Q: A glutamine sits on a helix of the target, a polar side chain beside a patch of hydrophobic ones. The target is a Clostridium protein containing a Phage-Barnase-EndoU-ColicinE5/D-RelE like nuclease 3 domain, and the binder is a nanobody.

Target sequence: MLIKDYTEDQIKGLIKIIKDCVCDARYTISLDDNKIENLQFIEEYNINENKRIDILYNIEYTDFCYGLKNMKDGILKNDLYVFCPKRELYNIQGKKELIDIYLKFSIIRNECEEYKVIVSLHKRNKPITYIFRHGTQKLEKEG

Starting nanobody: QVQLVESGGGLVQPGRSLRLSCAASGYNISNFFMAWYRQAPGKQRELVASIFFGEYPTYADSVKGRFTISRDNGKNTVYLQMNSLKPEDTAVYYCNVIGLSYWGQGTQVTVSS

Here is the predicted structure of the unmutated complex.
Amino acid sequence: MLIKDYTEDQIKGLIKIIKDCVCDARYTISLDDNKIENLQFIEEYNINENKRIDILYNIEYTDFCYGLKNMKDGILKNDLYVFCPKRELYNIQGKKELIDIYLKFSIIRNECEEYKVIVSLHKRNKPITYIFRHGTQKLEKEG
Amino acid sequence: QVQLVESGGGLVQPGRSLRLSCAASGYNISNFFMAWYRQAPGKQRELVASIFFGEYPTYADSVKGRFTISRDNGKNTVYLQMNSLKPEDTAVYYCNVIGLSYWGQGTQVTVSS
Repeated sequence: MLIKDYTEDQIKGLIKIIKDCVCDARYTISLDDNKIENLQFIEEYNINENKRIDILYNIEYTDFCYGLKNMKDGILKNDLYVFCPKRELYNIQGKKELIDIYLKFSIIRNECEEYKVIVSLHKRNKPITYIFRHGTQKLEKEG
Repeated sequence: QVQLVESGGGLVQPGRSLRLSCAASGYNISNFFMAWYRQAPGKQRELVASIFFGEYPTYADSVKGRFTISRDNGKNTVYLQMNSLKPEDTAVYYCNVIGLSYWGQGTQVTVSS
């Protein structure tokens, strides 16, 4: 279930948490639901830790797409947050490509009140919309 | 079961204060965007304030500077401190997780002279 009823300020706050976690190495890459796509993306573009940090640290609120509600057997799980930034990446053949990267974040707060971020990332494989770029699918960045 | 119970509403004179409470059970509020909404008669429900992880409050322009959202994770409770109340603040106030379609009964706030 998609959640689009976020304000700009709410998403800017979310990004602050994500970037702080990335900066402090309090994040992990999830391979759960999309592990084939994640592994293919990492392999195709040699996505090492420095590239992951660069991708994640430079997200903007205008990259935000939607939240995902996660309800299982009447239990509300942590929401997921989707961004889809565009990045220039070099493939394994050394050619530069402009890639839409699907980023899905889960944020948890441990018993020590530290935030940790779990991120799934892969090449965008379906149409996507941006709630702070109303009516566009990233055409503004190209035009 | 997941439950949200709003309380603390009442009838007050303009300029006075009220503190609303939202007690949650069945889930841990610390990992969600929690929000207060209000609905006046004949109007759509509107977002009033939100808070994420206790650190990032946001407010509608109409209440900024007068209302403060906060939470106590140990009590799994969200609060809305409403100062300098105006007749325009009259509404039923609801608390919820952003994007959750279930709503509690709300708590009535009436500001009149």

How do the two meet?

A: Every structure and binding change here comes from computer prediction, not measurement. Numbering runs sequentially along each chain, not by an antibody scheme.

The glutamine is the target's Gln10, hydrogen-bonded to Ser50 of the binder's CDR2. From the same loop, Phe52, Phe53 and Tyr56 cover the target's Gly13 to Ile17 stretch and neighbouring strands. In CDR1, Phe33 meets the target's Tyr6, Gln10 and Tyr81, while Phe32 lies along its Leu76 to Asp79 loop. CDR3's Ile98 also reaches that Tyr6. This design is the initial parent sequence, and substitutions always refer to the binder.

Q: Which way does predicted binding move with Phe32Tyr, Ser50Tyr and Phe53Ile?

A: Sharply downward. The mutant cannot be placed reliably, so its contacts are unknown. Tyrosine is much bulkier than the serine facing the target's Gln10, but no single substitution can be blamed.

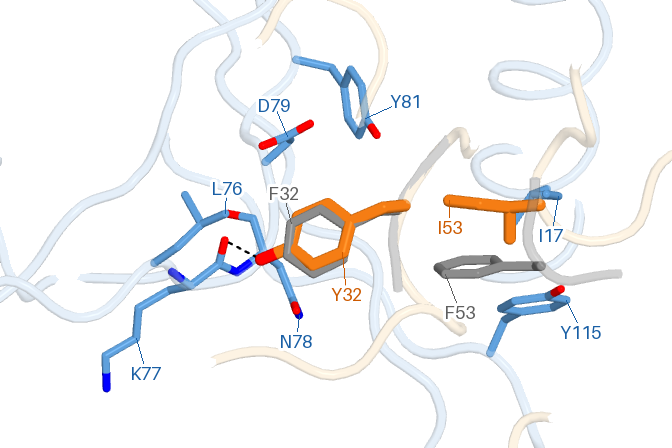
Phe32Tyr and Phe53Ile near the target's Leu76 to Asp79 loop, Ile17 and Tyr115, with old side chains gray, new ones orange and target residues blue. The close-ups each come from a single predicted structure, whose polar contacts are dashed; the discussion ignores those that don't recur across predictions.

Q: Do Phe32Ser, Phe33Leu and Phe53Thr improve binding, or are they a liability?

A: They are a large predicted liability, leaving no dependable binding arrangement. Each removes an aromatic ring from the interface, so the combined loss of hydrophobic surface is a plausible cause.

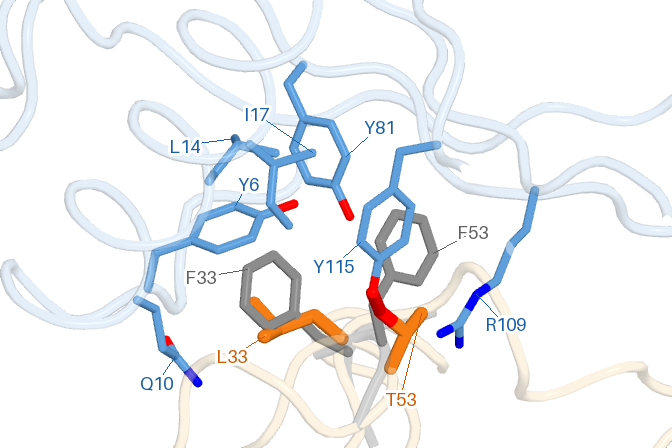
Phe53Thr and Phe33Leu with the target's Tyr6, Gln10, Ile17, Tyr81 and Tyr115.

Q: Is complex formation favoured or disfavoured by Ser50Asn?

A: Disfavoured, in the prediction. Asparagine still hydrogen-bonds to the target's Gln10, but the binder's Phe52, Thr58 and Val97 lose contact with the target's Ile107, Gln10 and Leu76, respectively. The larger side chain may nudge the surrounding interface out of place.

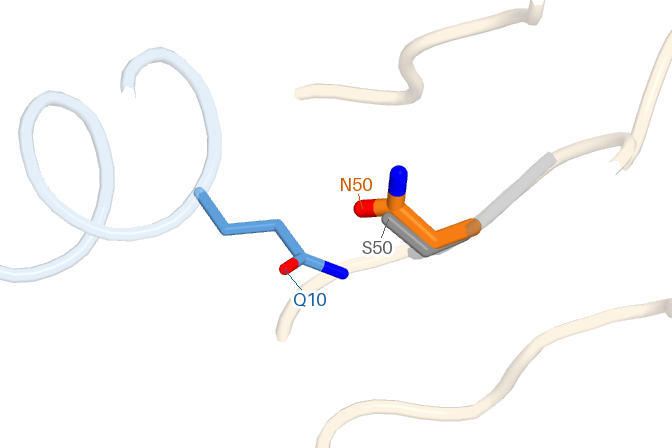
Ser50Asn beside the target's Gln10.

Q: Is the mutant with Ser50Thr, Phe53Ile and Ile98Leu an upgrade or a downgrade?

A: A predicted downgrade, with its position on the target uncertain. The substitutions look conservative, yet threonine and isoleucine add branching next to the backbone in CDR2, which could disturb the fit. Their effects cannot be separated here.

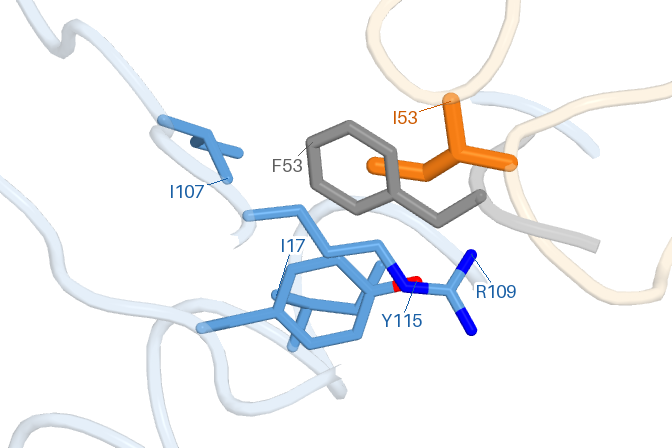
Phe53Ile among the target's Ile17, Ile107, Arg109 and Tyr115.

Q: In which direction do Asn31Phe, Phe32Leu and Phe53Leu take binding?

A: Neither way; predicted binding stays about level. Phe31 gives up a hydrogen bond to the target's Asn78 but reaches its Ile108 and Arg109. Leu32 only grazes the loop that phenylalanine covered, and Leu53 stays against the target's Ile17 and Tyr115. Gains and losses may cancel, and the parent sequence stands.

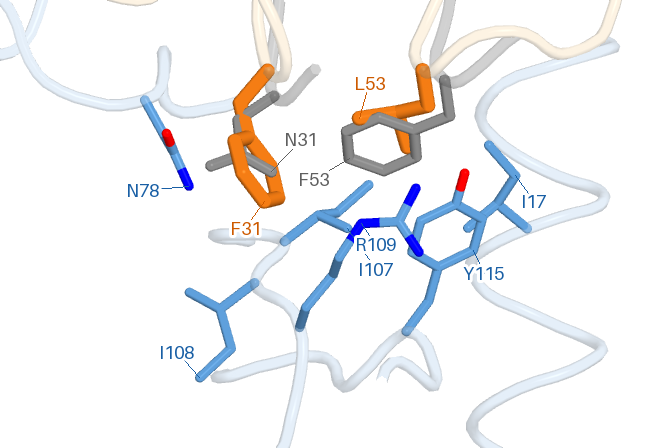
Phe53Leu and Asn31Phe with the target's Ile17, Asn78, Ile108, Arg109 and Tyr115.

Q: Does Ile98Leu alone help or hurt?

A: It is predicted to be neutral and is not kept. Like isoleucine, leucine rests against the target's Tyr6 and preserves the backbone hydrogen bond to its Lys69. Either hydrophobic shape seems to serve.

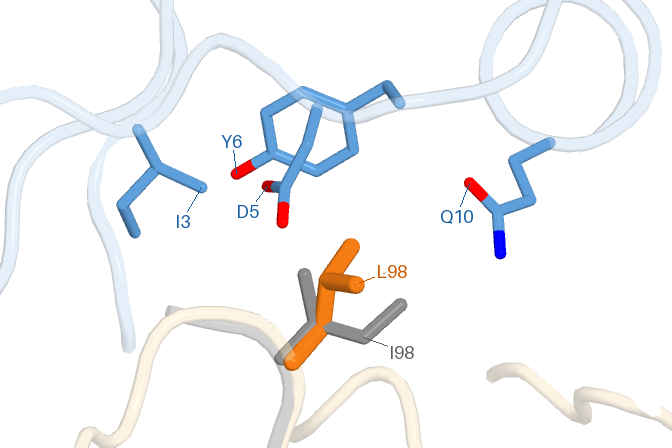
Ile98Leu near the target's Ile3, Asp5, Tyr6 and Gln10.

Q: Does Ile98Ser favour or disfavour the complex?

A: It disfavours the modelled complex. Serine keeps the backbone bond and adds a hydrogen bond to the target's Asp5, but lets go of its Tyr6. The binder's Val97 also leaves the target's Leu76. A new polar bond apparently does not repay the lost hydrophobic contact.

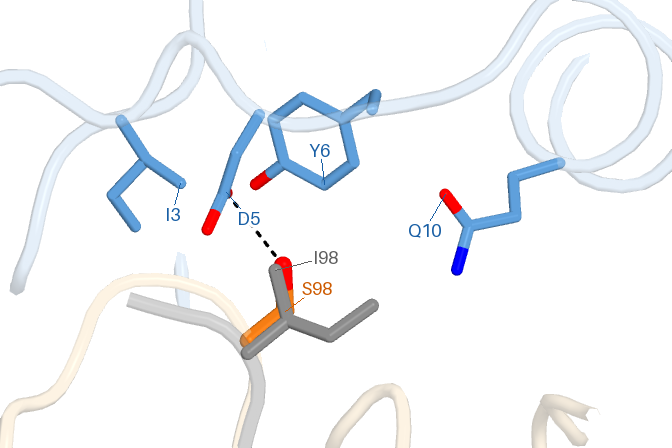
Ile98Ser with the target's Asp5 and Tyr6.

Q: Are Phe32Asn, Phe33Trp and Val97Ile together an upgrade or a downgrade?

A: A computed downgrade. Asn32 hydrogen-bonds to the target's Asp79 but abandons the rest of that loop. Trp33 keeps phenylalanine's partners and adds a hydrogen bond to the target's Tyr81, while Ile97 leaves the target's Leu76 and just brushes its Lys69. Reduced coverage of the loop may outweigh the new bonds.

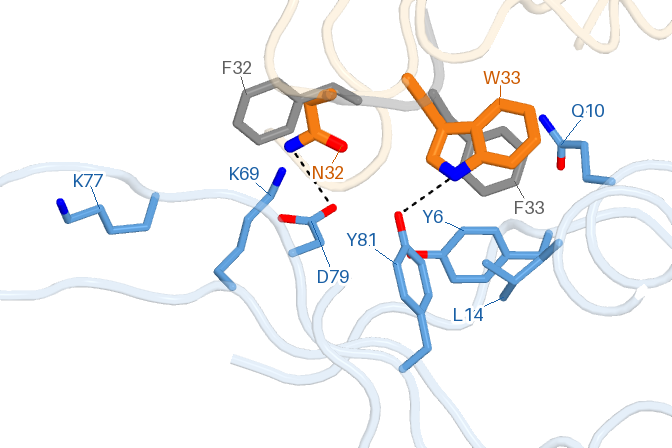
Phe32Asn and Phe33Trp with the target's Tyr6, Gln10, Asp79 and Tyr81.

Q: Where does binding go with Phe32Gly, Phe53Arg and Tyr56Ala?

A: Steeply downward in the prediction, which offers no trustworthy placement. Aromatic contacts are stripped away, and arginine brings positive charge to a position beside the target's Ile17, Ile107 and Arg109. Any of these changes could contribute.

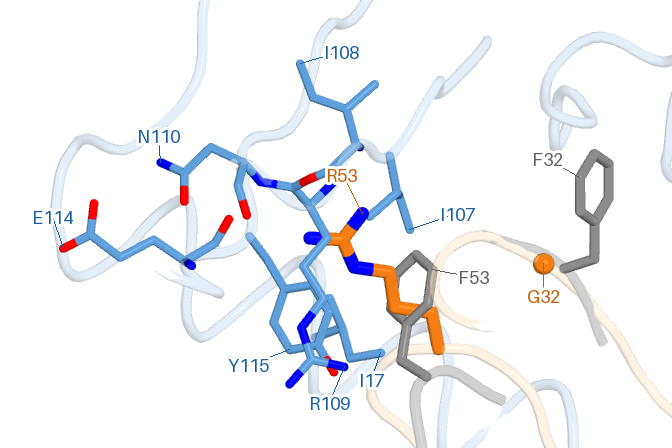
Phe53Arg and Phe32Gly, laid onto the parent sequence's pose, with the target's Ile17, Ile107, Arg109 and Tyr115.

Q: Is Tyr56Gly an improvement or a liability?

A: A predicted liability. Tyrosine lies over the target's Gly13, Lys16 and Ile17, whereas glycine makes no lasting contact. The binder's Thr58 and Val97 lose contacts too, although Ile98 gains one with the target's Asp5. The ring probably suits the open helix surface left by Gly13.

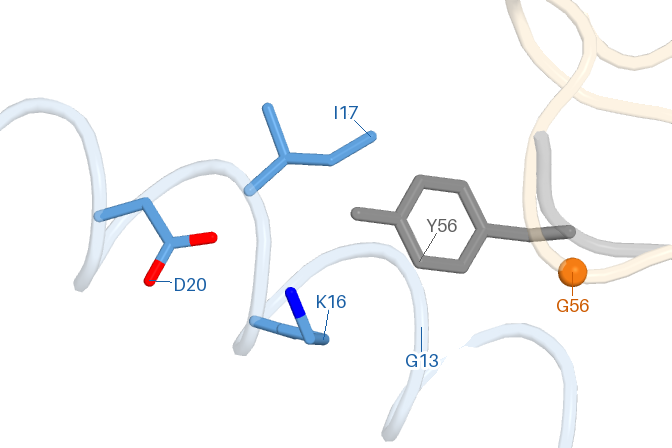
Tyr56Gly facing the target's Gly13, Lys16 and Ile17.

Q: Is complex formation favoured or disfavoured by Phe53Leu alone?

A: Favoured, by prediction, and this mutant becomes the parent sequence. Leucine gives up the target's Ile107 but keeps its Ile17 and Tyr115, along with the backbone hydrogen bonds to Arg109 and Tyr115. The binder's Asn31 gains a hydrogen bond to that arginine's backbone, while Tyr27 and Val97 leave the target's Leu76. The smaller hydrophobic side chain may let the binder settle better against the strands.

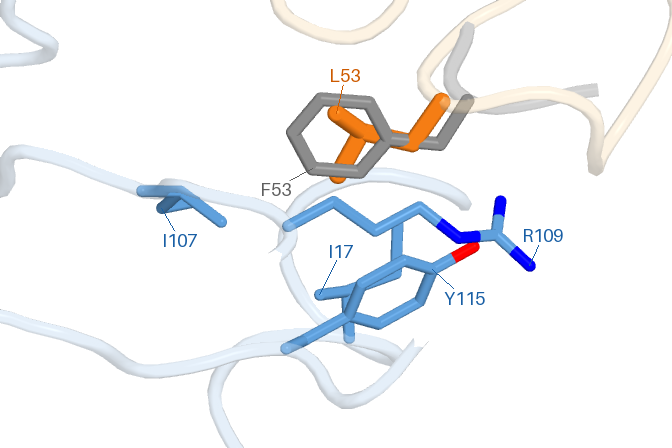
Phe53Leu among the target's Ile17, Ile107, Arg109 and Tyr115.

Q: On that background, is Phe32Tyr an upgrade or a downgrade?

A: A modelled downgrade. Tyrosine covers the same target loop as phenylalanine and adds hydrogen bonds to the backbone of Leu76, Lys77 and Asn78 there. These contacts do not explain the decline.

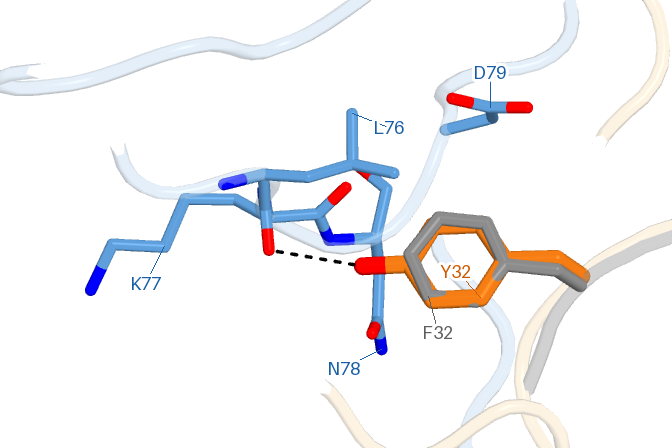
Phe32Tyr along the target's Leu76, Lys77, Asn78 and Asp79.

Q: Which way does Ser50Thr send binding?

A: Far downward, with the predicted complex too uncertain to interpret. Serine hydrogen-bonds to the target's Gln10, and threonine offers the same hydroxyl with just an extra methyl group. Taken with the asparagine result, this suggests very little spare room.

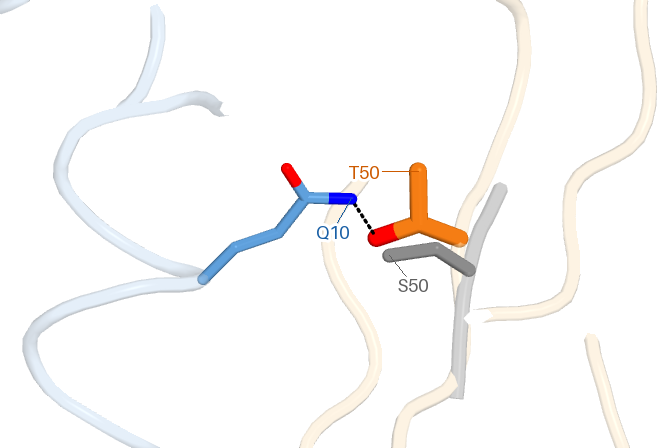
Ser50Thr next to the target's Gln10.

Q: Do Phe32Tyr, Phe52Ile and Thr58Val improve binding or weaken it?

A: They improve predicted binding, and all three enter the parent sequence. Tyr32 touches the target's Leu76 and Asp79 and hydrogen-bonds to its Lys77 backbone. Ile52 trades the target's Ile17, Tyr81 and Ile107 for Gln10 and Gly13, keeping Leu14, which the binder's Phe33 now also reaches. Val58 retains the target's Asp9 but not Gln10.

Hydrogen bonds from the binder's Asn31, Glu55 and Ile98 are lost, so a better fit along the helix may be responsible. Phe32Tyr alone lowers predicted binding, which suggests that its partners either compensate for it or change its setting.

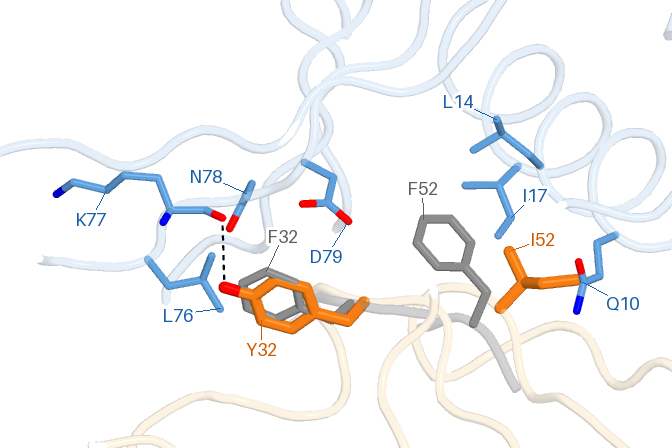
Phe32Tyr and Phe52Ile with the target's Gln10, Leu14 and Leu76 to Asp79 loop.

Q: Do Leu53Gln, Tyr56Gln and Val58His favour or disfavour the complex?

A: They strongly disfavour it in the prediction, and no convincing arrangement emerges. In the parent sequence these positions cover the target's Ile17, Ile107 and Tyr115, its Gly13 and Lys16, and its Asp9, respectively. Making them all more polar probably undermines CDR2's hydrophobic contact.

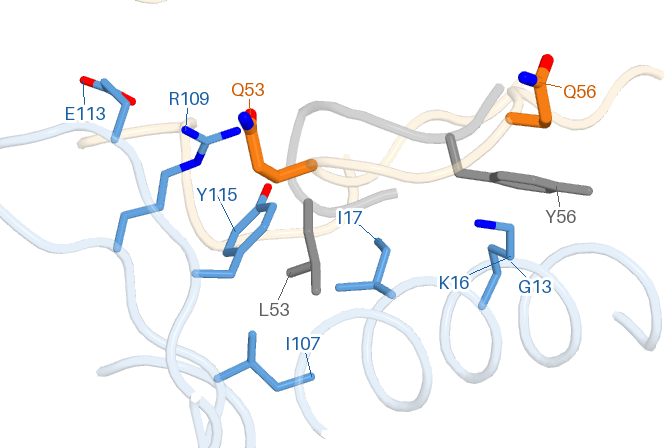
Leu53Gln and Tyr56Gln, laid onto the parent sequence's pose, with the target's Gly13, Lys16, Ile17, Ile107 and Tyr115.

Q: With the present parent sequence, is Ser50Asn an upgrade or a downgrade?

A: A large predicted downgrade. Serine still hydrogen-bonds to the target's Gln10 in the parent sequence, whereas the mutant cannot be positioned with any certainty. The remodelled CDR2 seems no more accommodating of a larger residue here.

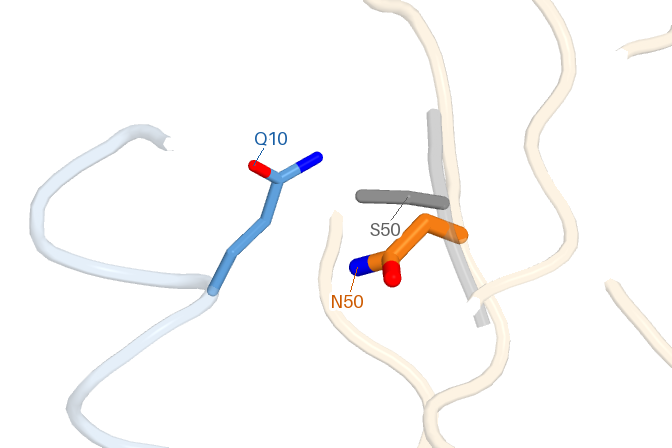
Ser50Asn facing the target's Gln10.

Q: In which direction does binding move with Tyr32Phe, Phe33Asn and Ile52Phe?

A: Sharply downward, as computed. Phe32 loses the hydrogen bond to the target's Lys77 backbone. Asn33 hydrogen-bonds to the target's Tyr81 but gives up the ring's contacts with Tyr6, Gln10, Leu14 and Tyr81, which Phe52 now takes over. New CDR3 contacts with the target's Lys69 do not rescue it. Since the other two substitutions restore starting residues, losing Phe33 is the likeliest cause, though it is not isolated.

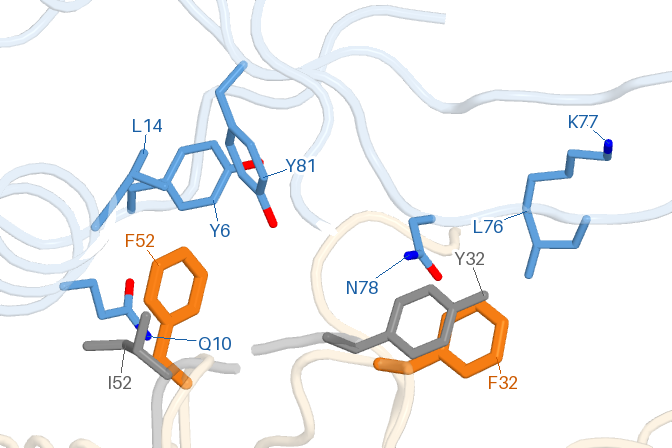
Ile52Phe and Tyr32Phe with the target's Tyr6, Gln10, Leu14, Leu76, Lys77 and Tyr81.

Q: Does Leu100Arg improve binding, or is it a liability?

A: It improves predicted binding and is kept. Leucine at this CDR3 position only skims the target's Lys69. Arginine lies against that lysine and forms a salt bridge with the target's Asp79, apparently outweighing the nearby like charge. The binder's Tyr32 and Phe33 also gain contact with the target's Asn78 and Ile11, respectively, and Gly99 forms a backbone hydrogen bond to its Asp5.

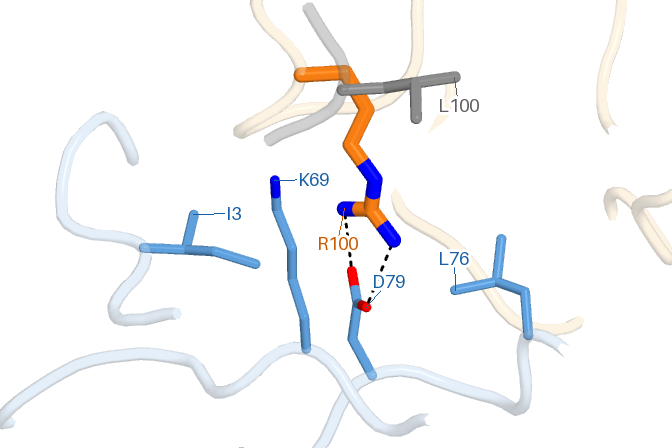
Leu100Arg with the target's Lys69, Leu76 and Asp79.

Q: Which design comes out best overall?

A: The one carrying Phe32Tyr, Phe52Ile, Phe53Leu, Thr58Val and Leu100Arg. It is predicted to bind far better than the starting nanobody, with a confidently modelled interface.

Final sequence: QVQLVESGGGLVQPGRSLRLSCAASGYNISNYFMAWYRQAPGKQRELVASIILGEYPVYADSVKGRFTISRDNGKNTVYLQMNSLKPEDTAVYYCNVIGRSYWGQGTQVTVSS

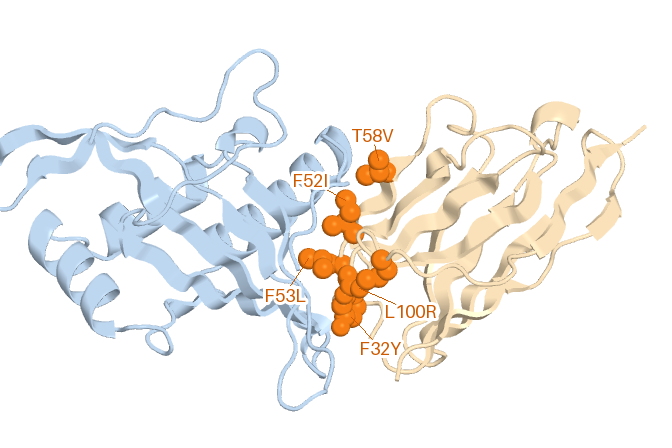
The whole final complex, with the target pale blue, the binder pale orange and side chains that differ from the start as orange spheres.

Q: What does this target want from a binder?

A: The predictions favour a small serine at binder position 50, hydrogen-bonded to the target's Gln10 and surrounded by hydrophobic side chains. Phe33 covers the target's Tyr6, Leu14 and Tyr81, Leu53 meets its Ile17 and Tyr115, and Tyr56 lies over its Gly13 and Lys16. Isoleucine or leucine at 98 suits the target's Tyr6, and arginine at 100 pairs with its Asp79. Tyr32, Ile52 and Val58 are supported only as a set.

The predictions argue against enlarging Ser50, removing Tyr56's ring, or replacing several aromatic or hydrophobic contacts with small or polar residues. On this surface, an added hydrogen bond repeatedly fails to make up for lost hydrophobic contact.